Researcher: The target is a DUF1488 domain-containing protein from Burkholderiaceae, possibly just one domain of it: MPDFAPSVSADESRINFRLSQAIGFTQCVITRETLEVHFWLSPRADASRMLKVFADGRDRIVAVAERRMRTRPGPLIRLASNDFTARC

The starting design is a 93-residue minibinder: SSFKKSSYEEFKSKGGDPEKLGDPLDNILDYLEDVIEEKKKKKGLSPESIKKIRKVVIKYLMKLSKLPKEDRGEFKSEMQKEILALIKHLVKN

Where do they meet?

Modeller: The binder's second and fourth helices face a target loop running from Phe39 to Arg44. Around it, the target's helices contribute Glu36, Val37, His38, Arg49, Lys52, Val53, Asp56 and Arg60. All structures and outcomes here are model predictions, so experiments might show something different. Each variant is compared with the parent sequence, meaning the best design so far.

Researcher: In the binder's fourth helix, Met79 packs against target Trp40. Gln80 touches His38 and Trp40 and hydrogen-bonds to the backbone of Glu36, Val37, Phe39 and Trp40. Does M79A/Q80L improve binding?

Modeller: No, predicted binding is far worse, and no reliable bound arrangement emerges. Alanine shortens a packing side chain and leucine cannot make glutamine's hydrogen bonds. Either loss could be responsible.

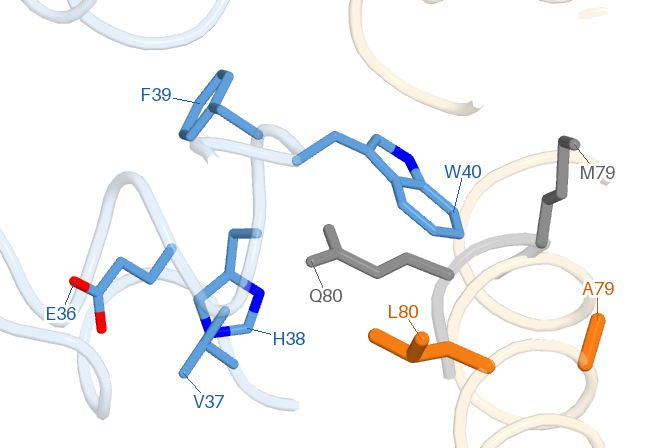
M79A/Q80L near target Glu36 through Trp40, with old side chains gray, new ones orange and target residues blue. Each close-up shows one of several predicted models, with close polar atoms joined by dashes; only those that persist from model to model count as bonds in the text.

Researcher: Binder Asp30, in the second helix, forms a salt bridge with target Arg49. Should I prioritize D30E?

Modeller: Yes, predicted binding rises, and this becomes the parent sequence. Glu30 packs against Arg49, perhaps because its extra methylene gives it more reach. The contacts don't fully explain the gain, especially as binder Lys4 now brings a positive charge near that arginine.

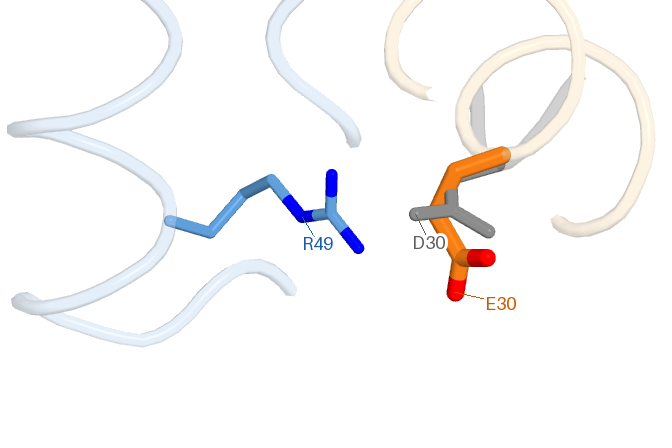
D30E beside target Arg49.

Researcher: Binder Asp26, a turn earlier, also pairs with Arg49. What does D26N do to affinity?

Modeller: It reduces predicted affinity. Asn26 has no lasting target contact, and binder Asn27 loses its hydrogen bond to Arg49, although binder Asp34 picks up a salt bridge there. Asparagine is similar in size to aspartate but neutral, so the charge probably matters.

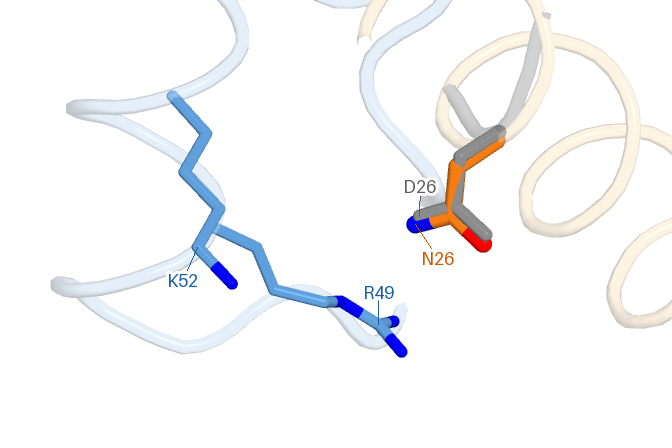
D26N with target Arg49 and Lys52.

Researcher: Binder Ile28 rests against target Trp40, and Glu30 against Arg49. Is the interaction likely to be reinforced by I28L/E30D?

Modeller: No, it is predicted to be severely undermined. Both new residues keep those partners, but binder Asp26 and Asn27 lose their bonds to Arg49. Undoing the earlier gain at position 30 plausibly contributes, and leucine's different branching may too, but their shares can't be separated.

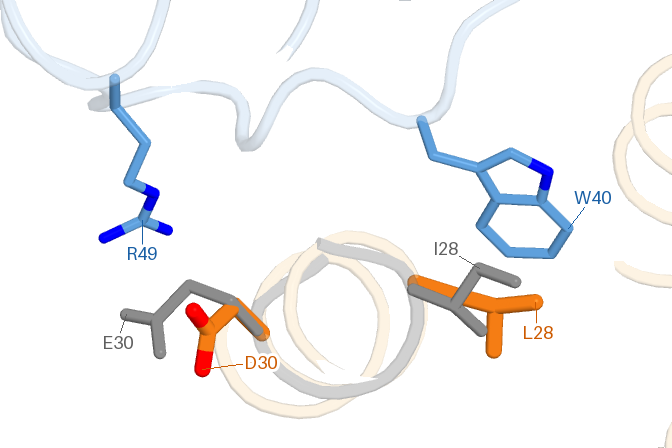
I28L/E30D with target Trp40 and Arg49.

Researcher: Binder Pro24, in the second helix, touches target Asp56, while Glu82, in the fourth, has no stable target contact. Would you keep P24S/E82A or drop it?

Modeller: Keep it. Predicted binding improves, making this the parent sequence. Ser24 hydrogen-bonds to Asp56, which proline cannot do, and Ala82 stays out of contact. The new bond is a plausible cause, though alanine might also help by stabilizing its helix.

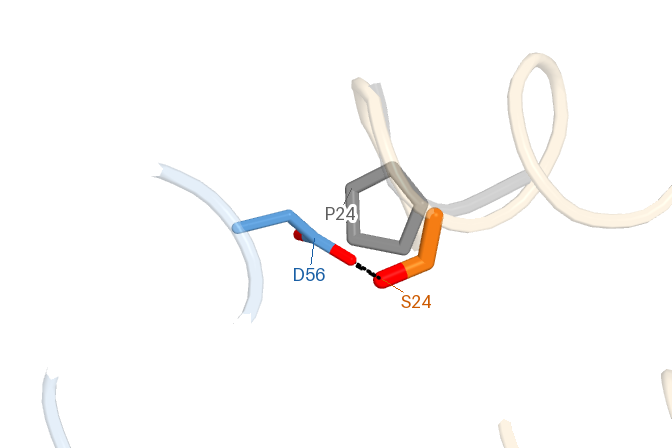
P24S beside target Asp56.

Researcher: Binder Met79 still lies against Trp40, and Gln80 bonds to the target backbone at Glu36, Phe39 and Trp40. Explain whether M79W/Q80W gains or loses affinity.

Modeller: It loses a great deal of predicted affinity, and the binder can't be placed with confidence. Adjacent indole rings are probably too bulky here, and glutamine's amide is gone as well.

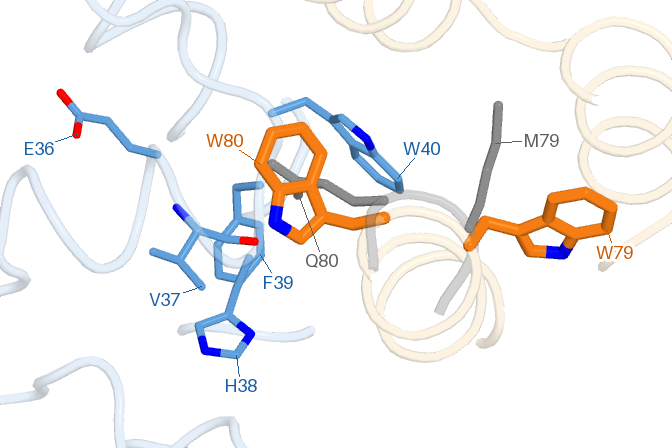
M79W/Q80W near target Glu36 through Trp40.

Researcher: Binder Tyr60, in the third helix, makes no consistent target contact. Does Y60F improve binding?

Modeller: No, it's predicted to be roughly neutral, so the parent sequence stays. Phe60 doesn't engage the target either, and the hydroxyl seems dispensable.

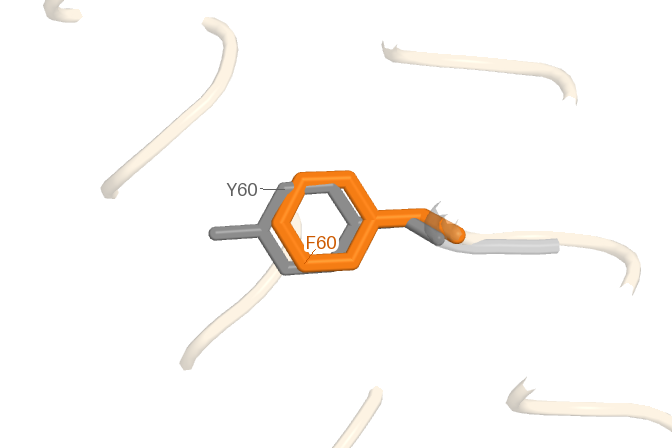
Y60F, with no target residue close enough to draw.

Researcher: Binder Glu38, in the second helix, also lacks a regular partner on the target. Is E38D worth prioritizing?

Modeller: Not particularly, since predicted binding is about the same. Asp38 keeps the charge and finds no partner either. Binder Tyr31 gains a contact with target Ser42, to no evident benefit.

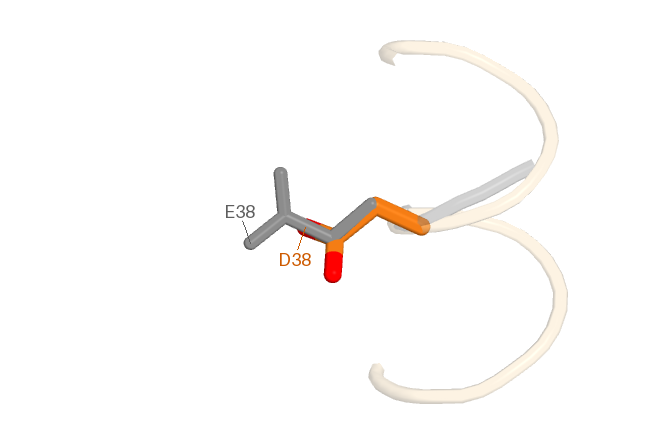
E38D, with no target residue near enough to show.

Researcher: Binder Asp34, in the same helix, hydrogen-bonds to target Ser42 and forms a salt bridge with Arg44. What does D34V do to affinity?

Modeller: It raises predicted affinity, and the variant becomes the parent sequence. Val34 packs against Ser42 and Pro43, binder Tyr31 contacts Ser42, and binder Glu38 takes over the pairing with Arg44. Glu30 loses a salt bridge it had been making with Arg49. The likely benefit is that valine covers the nonpolar proline ring while another acid serves Arg44.

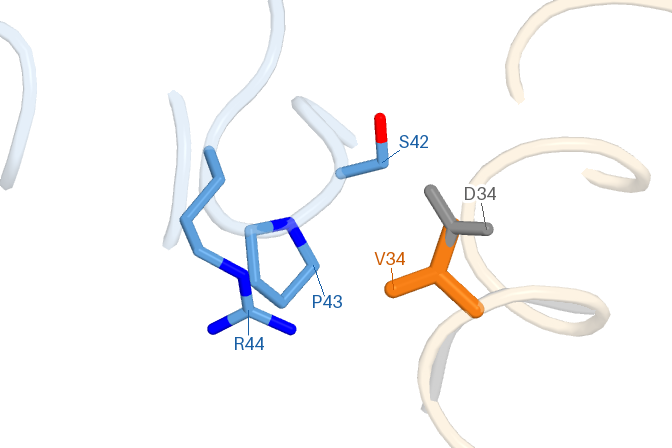
D34V with target Ser42, Pro43 and Arg44.

Researcher: Now binder Glu30 lies against Arg49, and Val34 against Ser42 and Pro43. Is E30D/V34D likely to reinforce the interaction?

Modeller: No, the prediction is a weaker interaction. Asp30 only grazes Arg49. Asp34 hydrogen-bonds to Ser42 again, but neither it nor binder Val35 packs against Pro43. Both mutations reverse earlier gains, so both may contribute.

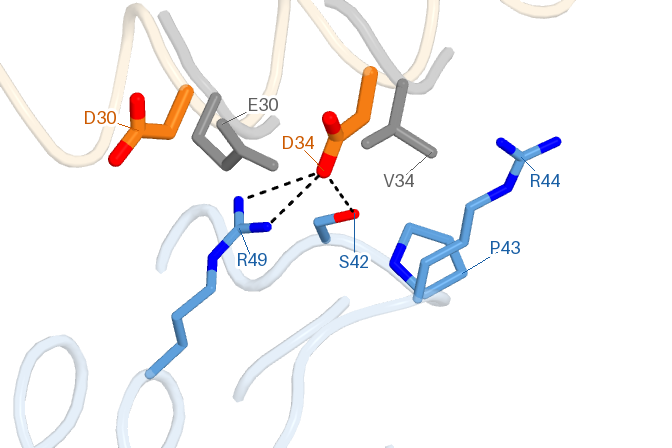
E30D/V34D with target Ser42, Pro43, Arg44 and Arg49.

Researcher: Binder Ser77, in the fourth helix, just brushes target His38 and Arg60. Keep or drop S77K?

Modeller: Either way, as predicted binding hardly shifts, and the parent sequence stands. Lys77 lies along Arg60 and hydrogen-bonds to the backbone of target Phe84 and Ala86. Placing a positive charge near arginine may offset those bonds.

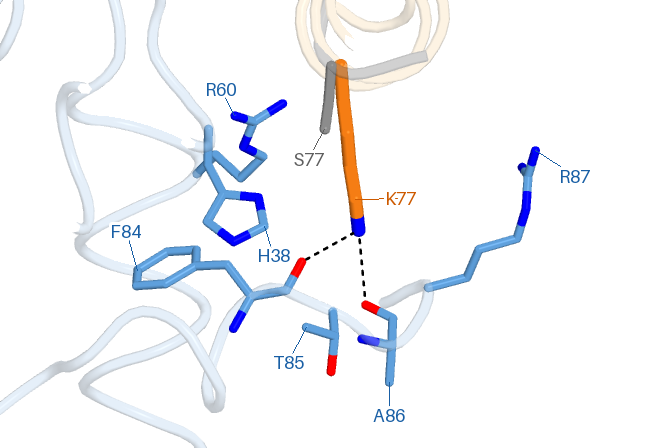
S77K with target His38, Arg60 and Phe84 through Arg87.

Researcher: Next door, binder Lys76 has a salt bridge with target Asp56 and a hydrogen bond from its own backbone to Trp40. Does K76A gain or lose affinity?

Modeller: Neither, as predicted affinity is about conserved. The salt bridge goes, but Ala76 keeps the backbone bond. That suggests the lysine side chain adds little.

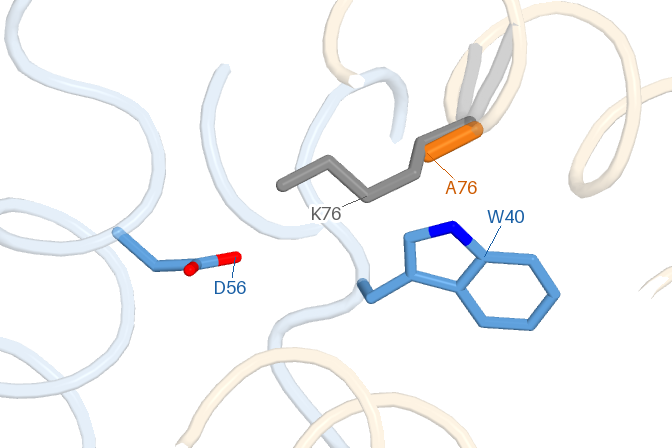
K76A with target Trp40 and Asp56.

Researcher: Starting again from Lys76 and those same contacts, does K76Y improve binding?

Modeller: No, it's roughly neutral in the predictions, so lysine stays. Tyr76 keeps the backbone bond, packs against Phe39 and Trp40, and hydrogen-bonds to Asp56. Binder Asp26 gains a salt bridge with Lys52, while Gln80 loses touch with His38. Such different side chains faring alike suggests a tolerant position, where extra contacts needn't help.

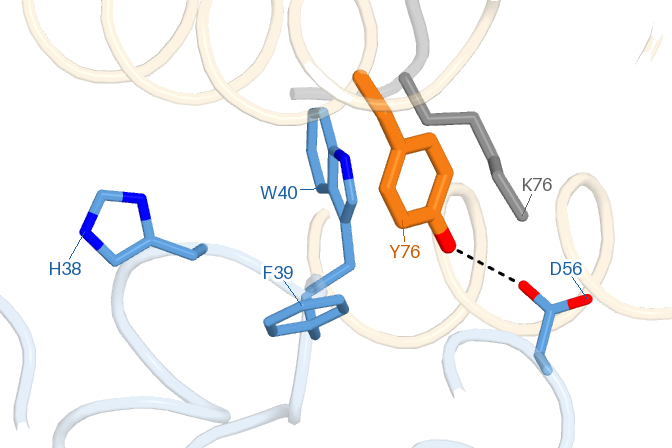
K76Y with target His38, Phe39, Trp40 and Asp56.

Researcher: Binder Gly73, also in the fourth helix, makes only glancing contact with target Arg60, and Gln80 bonds to the backbone around Trp40. Should I prioritize G73Y/Q80V?

Modeller: No, deprioritize it, because predicted binding falls. Tyr73 bonds to the His38 backbone and packs against Phe39, Trp40 and Arg60. Val80 retains only packing with Trp40, while binder Ile28 loses Trp40 and Tyr31 loses Leu41 and Ser42. Those losses may outweigh the additions, though tyrosine's own effect is unknown.

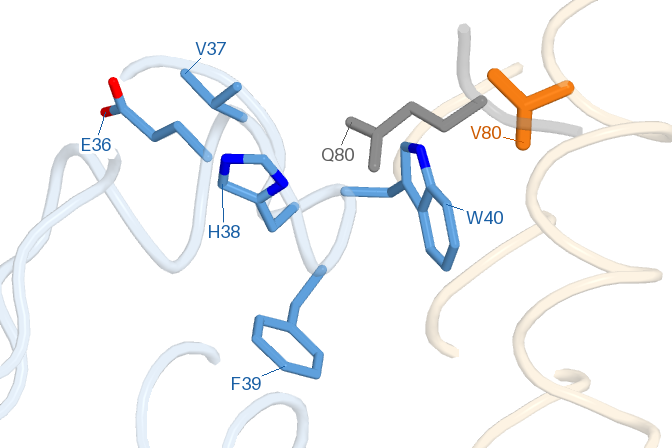
Q80V near target Glu36 through Trp40.

Researcher: With valine at position 34, binder Glu38 now pairs with target Arg44. What does E38D do to affinity in this setting?

Modeller: It leaves predicted affinity about where it was, and glutamate stays. Asp38 makes the same salt bridge, probably because the long, flexible arginine can reach either acid.

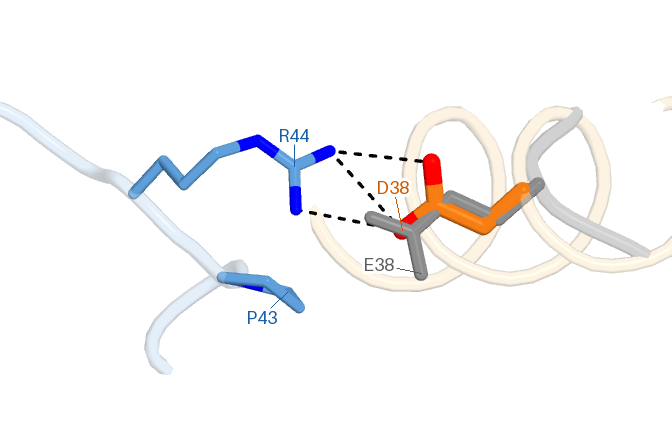
E38D with target Pro43 and Arg44.

Researcher: Binder Gln80 touches His38 and Trp40 and bonds to the backbone of Glu36, Phe39 and Trp40. Is Q80W alone likely to reinforce the interaction?

Modeller: No, it is predicted to weaken it greatly. Trp80 packs against Val37 and Trp40 and keeps the bond to Glu36, but loses those to Phe39 and Trp40. Glutamine's amide both donates and accepts hydrogen bonds, whereas the indole nitrogen only donates. Losing that versatility would fit the poor showing of every variant that replaces Gln80.

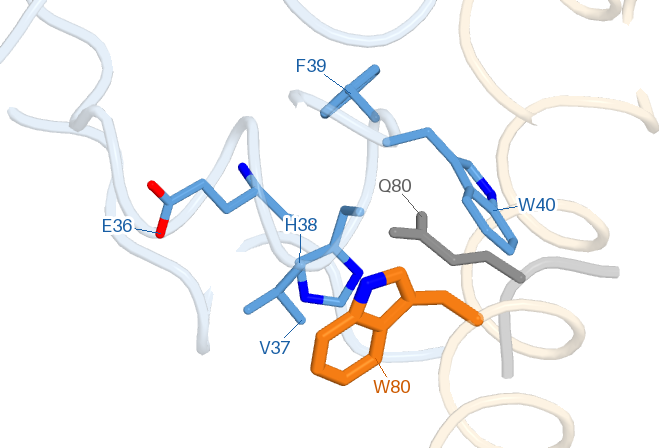
Q80W near target Glu36 through Trp40.

Researcher: Binder Ser24 hydrogen-bonds to target Asp56. Would you keep or drop S24K?

Modeller: Drop it, as predicted binding suffers. Lys24 packs against Asp56 and forms a salt bridge with it, so the contacts alone don't explain the loss. Immobilizing and partly desolvating a long charged side chain may cost more than the pairing returns.

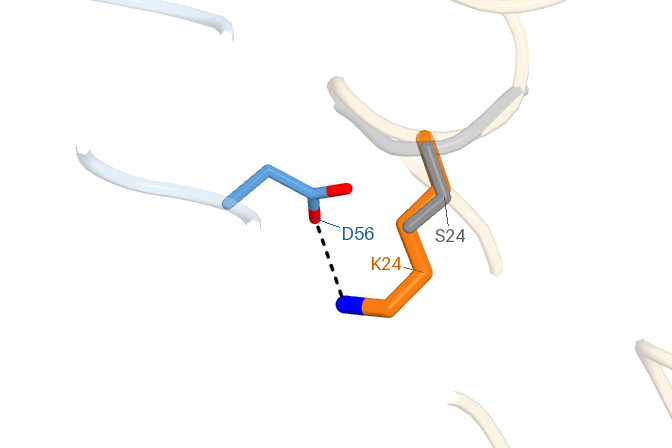
S24K beside target Asp56.

Researcher: Which design is best overall?

Modeller: The one carrying P24S/D30E/D34V/E82A. It has a confidently modelled interface and is predicted to bind far better than the starting design: SSFKKSSYEEFKSKGGDPEKLGDSLDNILEYLEVVIEEKKKKKGLSPESIKKIRKVVIKYLMKLSKLPKEDRGEFKSEMQKAILALIKHLVKN

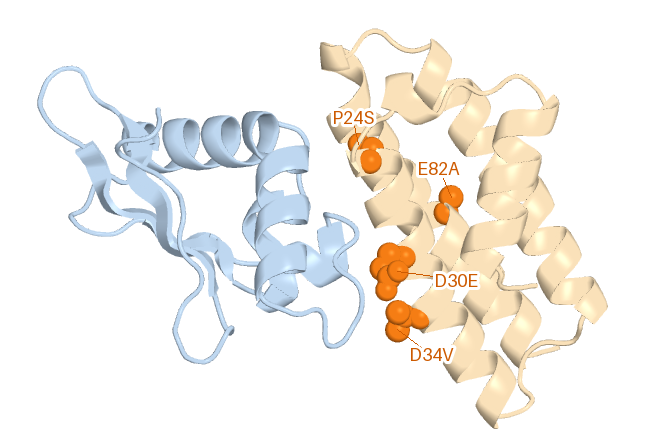
The final complex, with the target pale blue, the binder pale orange and side chains that differ from the start as orange spheres.

Researcher: So what does this target want from a binder?

Modeller: The predictions favor surrounding target Trp40 with binder Ile28, Tyr31, Leu32 and Met79, while Gln80 hydrogen-bonds to the nearby backbone. Target Arg49 is best served by a charged Asp26, with Asn27 alongside and glutamate at position 30. At position 34 they favor nonpolar valine against Pro43, with either acid at 38 to meet Arg44. Facing Asp56, the small polar Ser24 is preferred, although it arrived together with Ala82.

Binder positions 60, 76 and 77 tolerate the mutations tried, without gain. The predictions argue against replacing Gln80 with a hydrophobic side chain, neutralizing Asp26, returning to aspartates at 30 and 34, or putting lysine at 24.